Substitutions in a minibinder against TusC

The target is the bacterial sulfurtransferase complex subunit TusC.

Target sequence: MKKIAIIFRRAPHGSASGREGLDLALLSASFEQEVSLIFTDEGVLTLLKQQQPELIGCKDYIATLGALPLYDIDTVLVCKQSLQELGLGRTELVIPATICDNEQIRQTLLDADEVMVF

Starting minibinder sequence: HNESRSSMVSYYEMLLRIAASISSEELSYLSPETRQEFSDVLKEFKKNPGDVEIRRRLAKVLFQVRKEIKAAQ

Predicted complex (target, then binder):
Amino acid sequence: MKKIAIIFRRAPHGSASGREGLDLALLSASFEQEVSLIFTDEGVLTLLKQQQPELIGCKDYIATLGALPLYDIDTVLVCKQSLQELGLGRTELVIPATICDNEQIRQTLLDADEVMVF
Amino acid sequence: HNESRSSMVSYYEMLLRIAASISSEELSYLSPETRQEFSDVLKEFKKNPGDVEIRRRLAKVLFQVRKEIKAAQ
Repeated sequence: MKKIAIIFRRAPHGSASGREGLDLALLSASFEQEVSLIFTDEGVLTLLKQQQPELIGCKDYIATLGALPLYDIDTVLVCKQSLQELGLGRTELVIPATICDNEQIRQTLLDADEVMVF
Repeated sequence: HNESRSSMVSYYEMLLRIAASISSEELSYLSPETRQEFSDVLKEFKKNPGDVEIRRRLAKVLFQVRKEIKAAQ
């Protein structure tokens, strides 16, 4: 069993990157890896409550995020600095997540056996 | 400075590692249709790893493979 950290840096719209990262998270967990998710930079937008998710393609993201507990993915970190830089310091997230500072993210990355960036 | 214990792994490398982890016994649990699709998609993925559609097909078939293995156990 390996510890895998998956970093989501990019906005969820306009590319396959975020979808591929979520698919890999679920696949890796299905094949018995310990997965941690880290949302930073514009990747934090993936976790925001959407007003019209079907119009901008977020419905699939919401469904996938809801599946994380079914795959025993318990570690979901969100960069506090990234939220603040985007003006989202008091935002509600669509799933349970730990809003944390950069030191906690750094420690999670150092503890991981593999790191992937999307 | 402590040396980093983590390594960067590409999406391509991780999908190949997952595919390679499936044993001969586990392959025997798959329906003929799933086994054929897995073989076909894996071949295409190795030829064109940058193709987004082929990568999505591989991820989809790997989910199905895992589902059939778990159902047999």

All structures and effects on binding described here are computed predictions, and none has been tested in an experiment.

The first mutant is F63H. In the starting design, which serves as the parent until a mutant improves on it, F63 sits in the binder's fourth helix and rests against the target's D23, L26 and L27. The predicted interaction loses strength against the parent, so F63 stays. The mutant cannot be placed on TusC with confidence, which leaves its contacts unknown. Histidine is smaller and more polar than phenylalanine, and probably makes a poorer cover for the target's leucines.

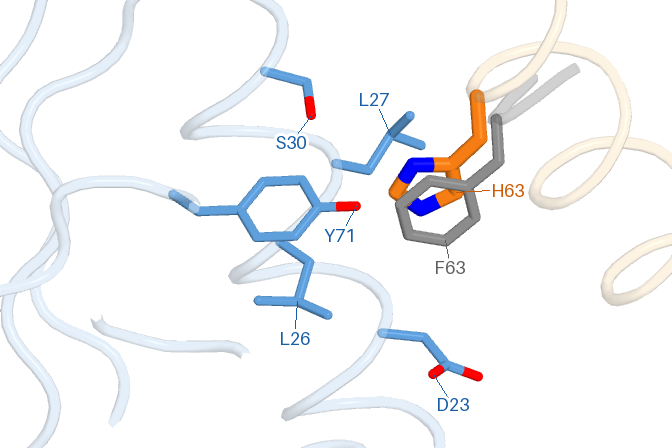
F63H, with the old side chain in gray, the new one in orange, and target residues D23, L26, L27, S30 and Y71 in blue. Here and below, any dashes link polar atoms that lie close in one sampled model; the text follows the consensus of the predictions, so the two can differ.

R56Y, in the same helix, replaces an arginine that has no lasting contact with TusC. Relative to the parent, it is predicted to disfavor complex formation, and it is dropped. The tyrosine finds no steady partner either, so the contacts do not explain the loss.

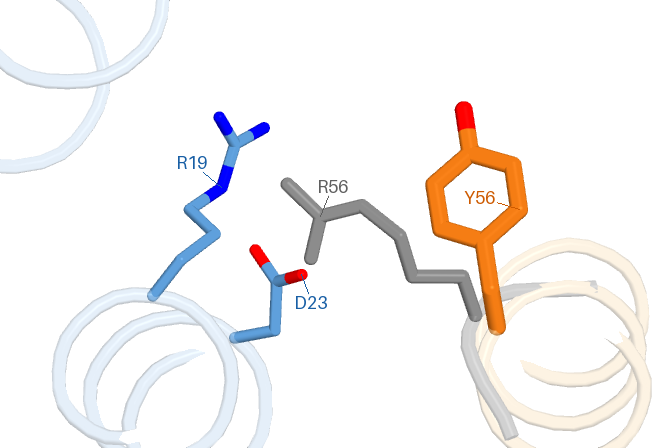
R56Y, with the target's R19 and D23.

I22V shortens a binder loop residue that leans on the target's F31. Computed affinity stands level with that of the parent, which keeps I22. Valine still reaches the same ring, suggesting that the extra carbon of isoleucine adds little here.

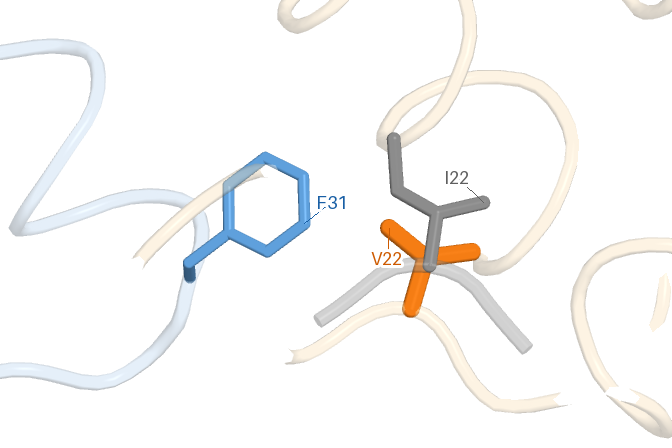
I22V, with the target's F31.

M14Q puts an amide in the binder's first helix, where methionine lies against the target's I4, L24 and M116. Taken on its own, it appears binding-neutral in the model, and M14 stays. Glutamine holds on to the target's L24 and M116, loses I4, and forms hydrogen bonds to S28 and Q33. The new polar contacts may roughly repay the lost hydrophobic packing.

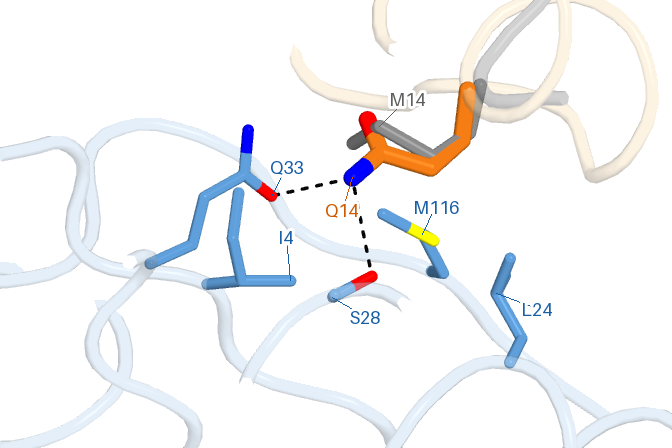
M14Q, with the target's I4, L24, S28, Q33 and M116.

V9W enlarges a residue in the binder's N-terminal loop, where valine packs against the target's E114 and makes a backbone hydrogen bond with V115, both in a strand. The modeled interaction is weaker than the parent's, and V9 is retained. Tryptophan has no persistent contact with the target, and even the backbone bond is gone. Its bulky ring probably cannot fit while the loop lies along the strand.

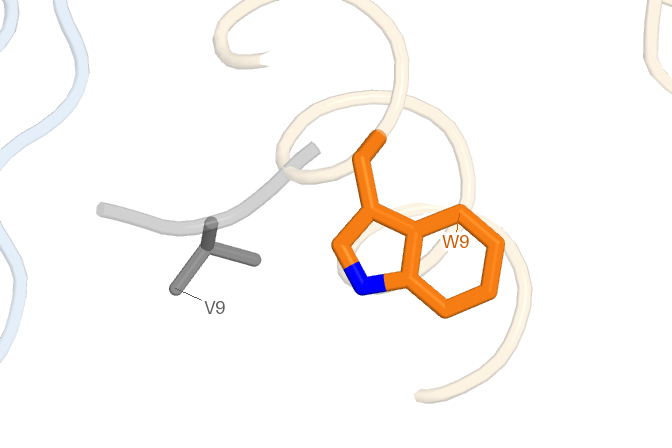
V9W, with the parent binder laid onto the mutant's pose.

I18L swaps one isomer for another in the first helix, at a position touching the target's L27 and F31. The substitution is predicted to favor complex formation, and this mutant becomes the parent. Leucine touches the same residues, so no new partner accounts for the gain. Moving the branch away from the backbone may improve the fit, and leucine also generally suits a helix better than isoleucine does.

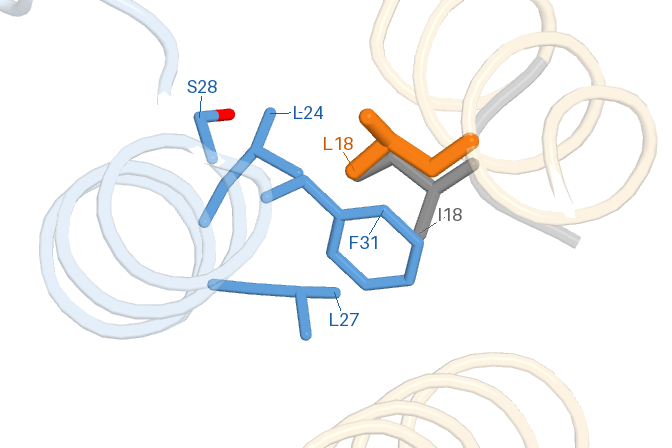
I18L, with the target's L24, L27, S28 and F31.

S7G removes the side chain from a binder loop residue whose backbone forms hydrogen bonds with the backbone of the target's D113 and V115. Predicted affinity falls below that of the parent, so serine stays. Glycine could in principle make the same bonds, yet it keeps no stable hold on TusC. A likely reason is that its flexibility makes the paired conformation of the loop more costly to maintain.

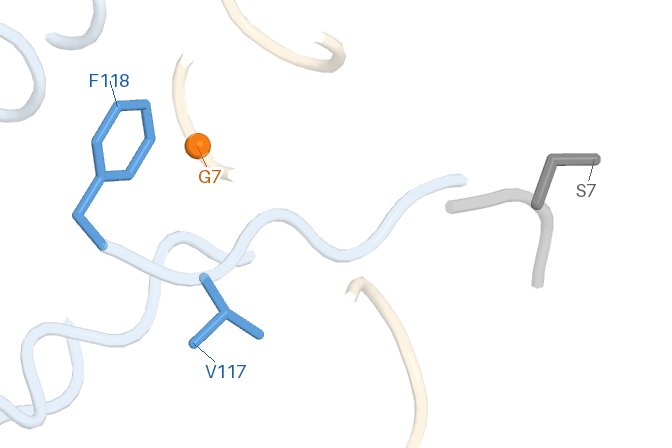
S7G, with the parent binder laid onto the mutant's pose and the target's V117 and F118 drawn.

M8I changes the next residue of that loop, a methionine resting on the target's V115. On its own, it appears to favor binding in the model, and it joins I18L in the parent. Isoleucine only grazes V115, so direct contact does not explain the improvement. One possibility is that this beta-branched residue encourages the extended backbone needed to pair with a strand.

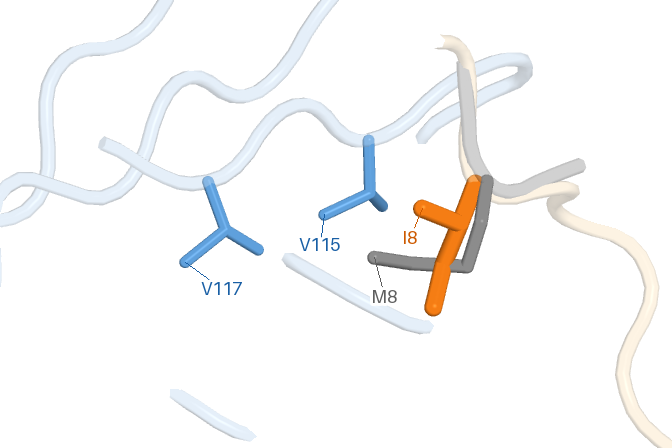
M8I, with the target's V115 and V117.

A59V adds bulk in the fourth helix, where alanine only just reaches the target's L27. The computed interaction gains strength over the parent, which now becomes M8I/I18L/A59V. Valine settles against L27, and its added methyl groups probably fill space that alanine leaves open over this hydrophobic side chain.

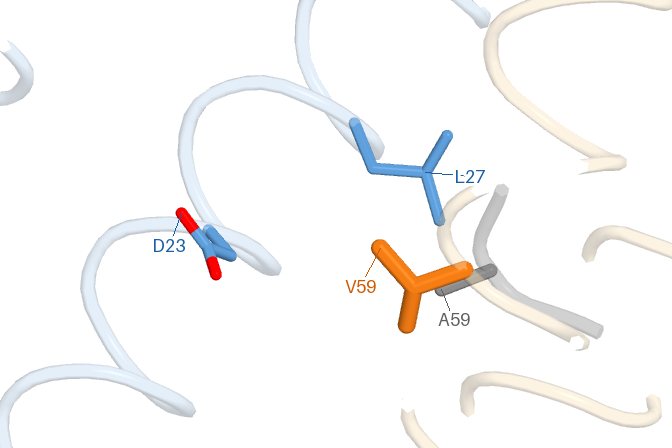
A59V, with the target's D23 and L27.

E37D shortens an acidic residue in the binder's third helix that has no regular partner on TusC. Relative to the parent, it is expected to leave complex formation unaffected, and it is not carried forward. Aspartate also stays off the target and preserves the charge, which likely explains the tolerance.

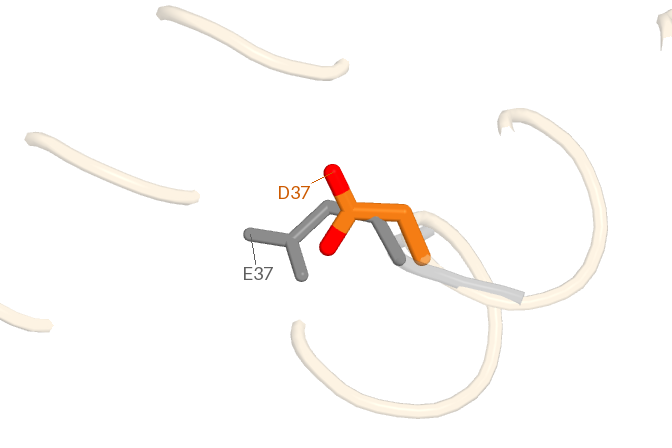
Close-up of E37D on the binder.

K43A trims a lysine in the same helix, also without a steady target contact. Modeled affinity is level with that of the parent, and K43 stays. Alanine picks up no contact, and the lost positive charge seems to matter little to the interface.

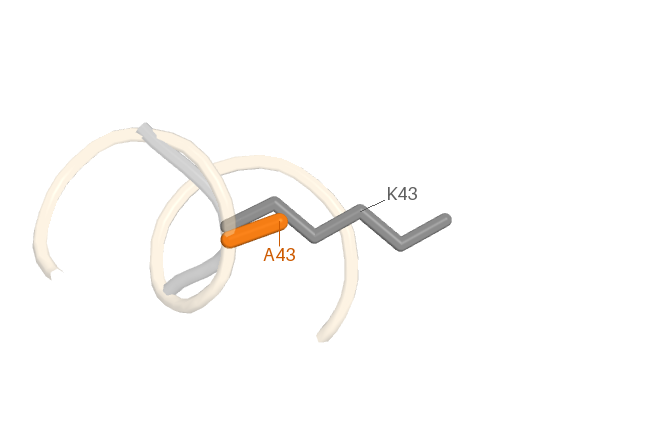
Close-up of K43A on the binder.

R56E reverses the charge of the binder's R56, which still has no lasting contact with TusC. Taken alone, it is predicted to be binding-neutral, and the parent is unchanged. Glutamate does not engage the target either. Since charge reversal is tolerated, the earlier loss with tyrosine is unlikely to reflect a simple need for positive charge, although the two mutants have different parents.

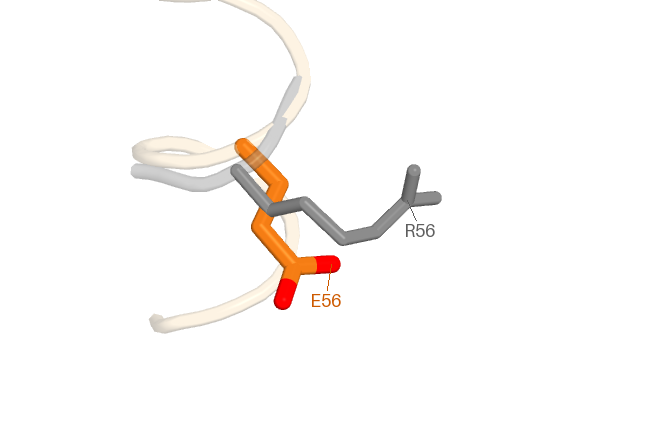
Close-up of R56E on the binder.

S7Y places an aromatic ring on the loop residue that pairs with the backbone of the target's D113 and V115. The predicted interaction keeps about the strength of the parent, and S7 remains. Tyrosine retains the backbone bond to V115 but loses the one to D113. Set beside the glycine result, this suggests that staying paired with the strand matters more than the bond to D113 in particular.

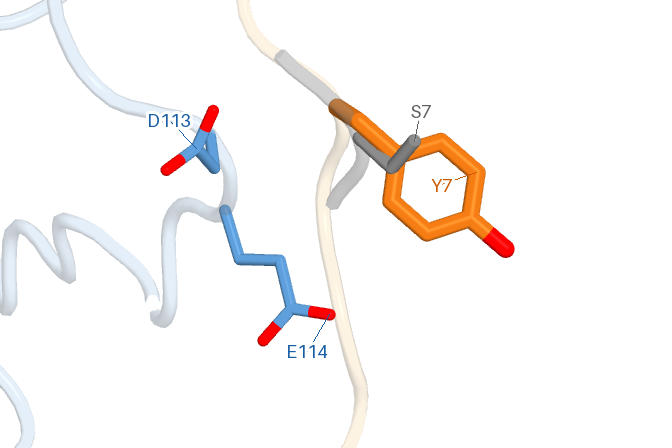
S7Y, with the target's D113 and E114.

R66W replaces a fourth-helix arginine that lies against the target's S30 and F31, donates a hydrogen bond to the S30 backbone and forms a salt bridge with E32. Relative to the parent, it is predicted to disfavor complex formation strongly, and it is discarded. Tryptophan preserves the hydrogen bond and the packing, and even touches E32, but cannot form the salt bridge. Elsewhere, the binder's R17 loses its hydrogen bond to the target's Q33 and has its positive charge close to that of the target's K2. The missing charge pair is a likely cause, perhaps compounded by these changes at R17.

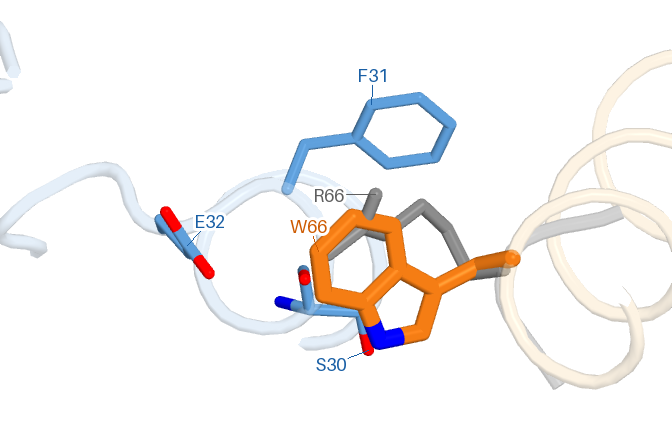
R66W, with the target's S30, F31 and E32.

S21Q lengthens a first-helix residue that brushes the target's F31. Expected affinity stands level with that of the parent, so the serine is kept. Glutamine skims the target's F31 and Q33, apparently too lightly to make a difference.

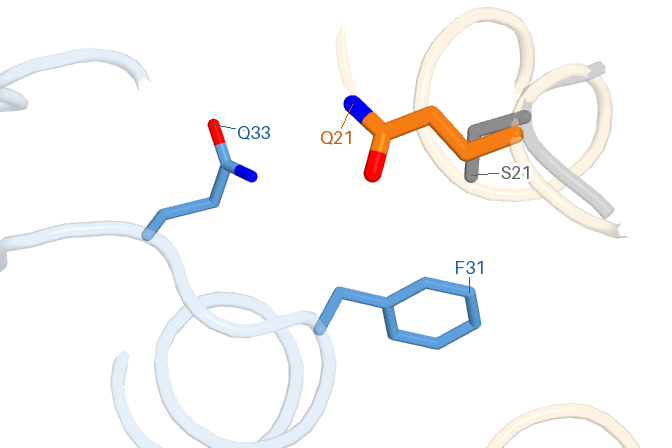
S21Q, with the target's F31 and Q33.

L18M puts an unbranched side chain in place of the binder leucine that sits on the target's L27 and F31. On its own, it appears to disfavor binding in the model, and L18 stays. Methionine keeps those partners and adds the target's S28, but its neighbors give up contacts. The binder's M14 comes away from the target's I4, while the binder's R17 loses its packing on K2 and its hydrogen bond to Q33, and ends up near the like charge of K2. These disturbances may outweigh the extra reach.

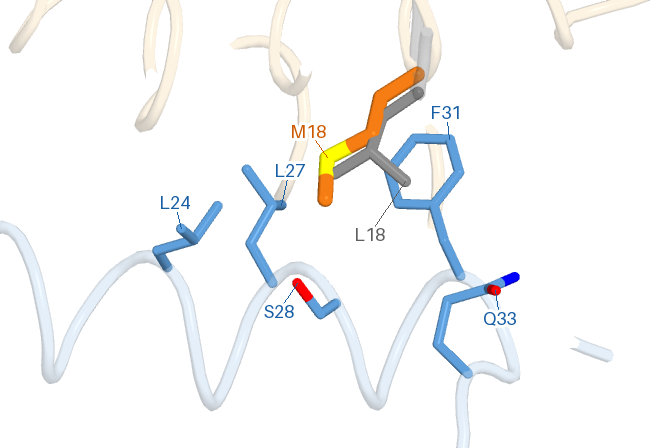
L18M, with the target's L24, L27, S28, F31 and Q33.

L18A cuts that same leucine, in contact with the target's L27 and F31, down to a methyl group. The computed interaction is far weaker than the parent's, and the substitution is not kept. No reliable bound arrangement emerges, so there are no new contacts to inspect. Alanine is probably too short to cover the hydrophobic surface that leucine buries.

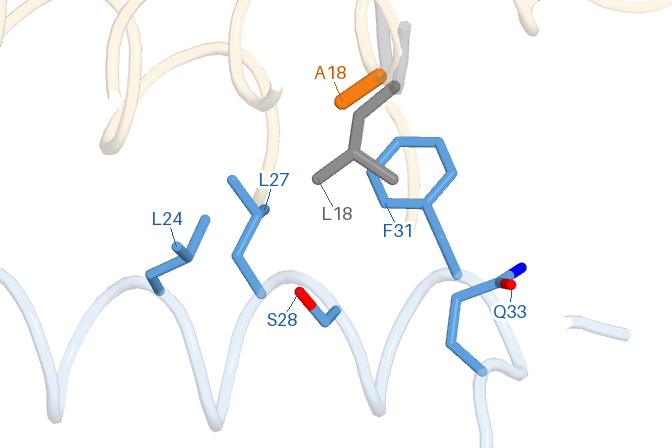
L18A, with the target's L24, L27, S28, F31 and Q33.

S7L puts a hydrophobic side chain where the binder's serine makes backbone hydrogen bonds with the target's D113 and V115. Relative to the parent, it is predicted to leave complex formation about the same, and S7 is retained. Leucine preserves the bonds to D113 and V115. With serine, tyrosine and leucine behaving alike and glycine faring worse, this position seems to contribute mainly through its backbone.

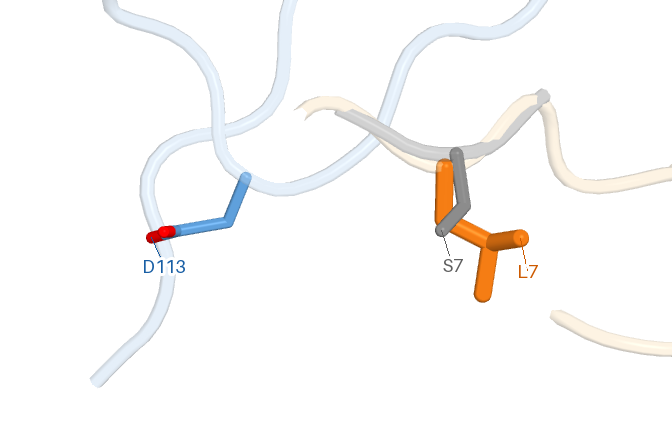
S7L, with the target's D113.

The best design overall is M8I/I18L/A59V. Its interface is modeled with confidence, and it is predicted to bind far better than the starting design.

Final sequence: HNESRSSIVSYYEMLLRLAASISSEELSYLSPETRQEFSDVLKEFKKNPGDVEIRRRLVKVLFQVRKEIKAAQ

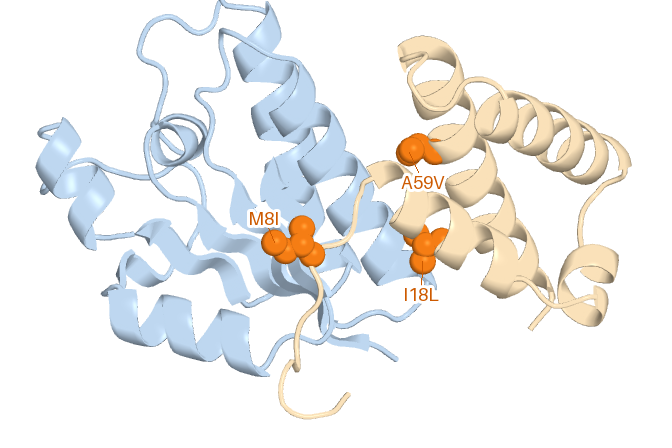
The whole final complex, with TusC in pale blue, the binder in pale orange, and the side chains that differ from the start as orange spheres.

The predictions favor a binder that covers the target's L27 and F31 with well-fitted hydrophobic side chains. On the binder, that means leucine at 18 in preference to isoleucine, methionine or especially alanine, valine over alanine at 59, and phenylalanine over histidine at 63. The binder's L62 and either isoleucine or valine at 22 complete the patch. Nearby, the binder's Y11, which is never varied, lies on the target's E20, L24 and F118, while binder position 14 accepts either methionine or a hydrogen-bonding glutamine.

They also favor an N-terminal loop that pairs its backbone with the target strand around V115. In that loop, position 7 accepts serine, tyrosine or leucine, position 8 does better with isoleucine than methionine, and position 9 suits a compact valine. Among the charged contacts, the binder's R66 is worth keeping opposite the target's E32. The binder's R17 and R55 also form modeled salt bridges, with the target's E114 and E20 respectively, though neither is tested directly.

The substitutions tried at binder positions 21, 37, 43 and 56 bring no predicted gain, and tyrosine at 56 brings an unexplained loss. Beyond that, the models argue against glycine at 7, tryptophan at 9 or 66, and stripping hydrophobic cover from the target's L27 and F31.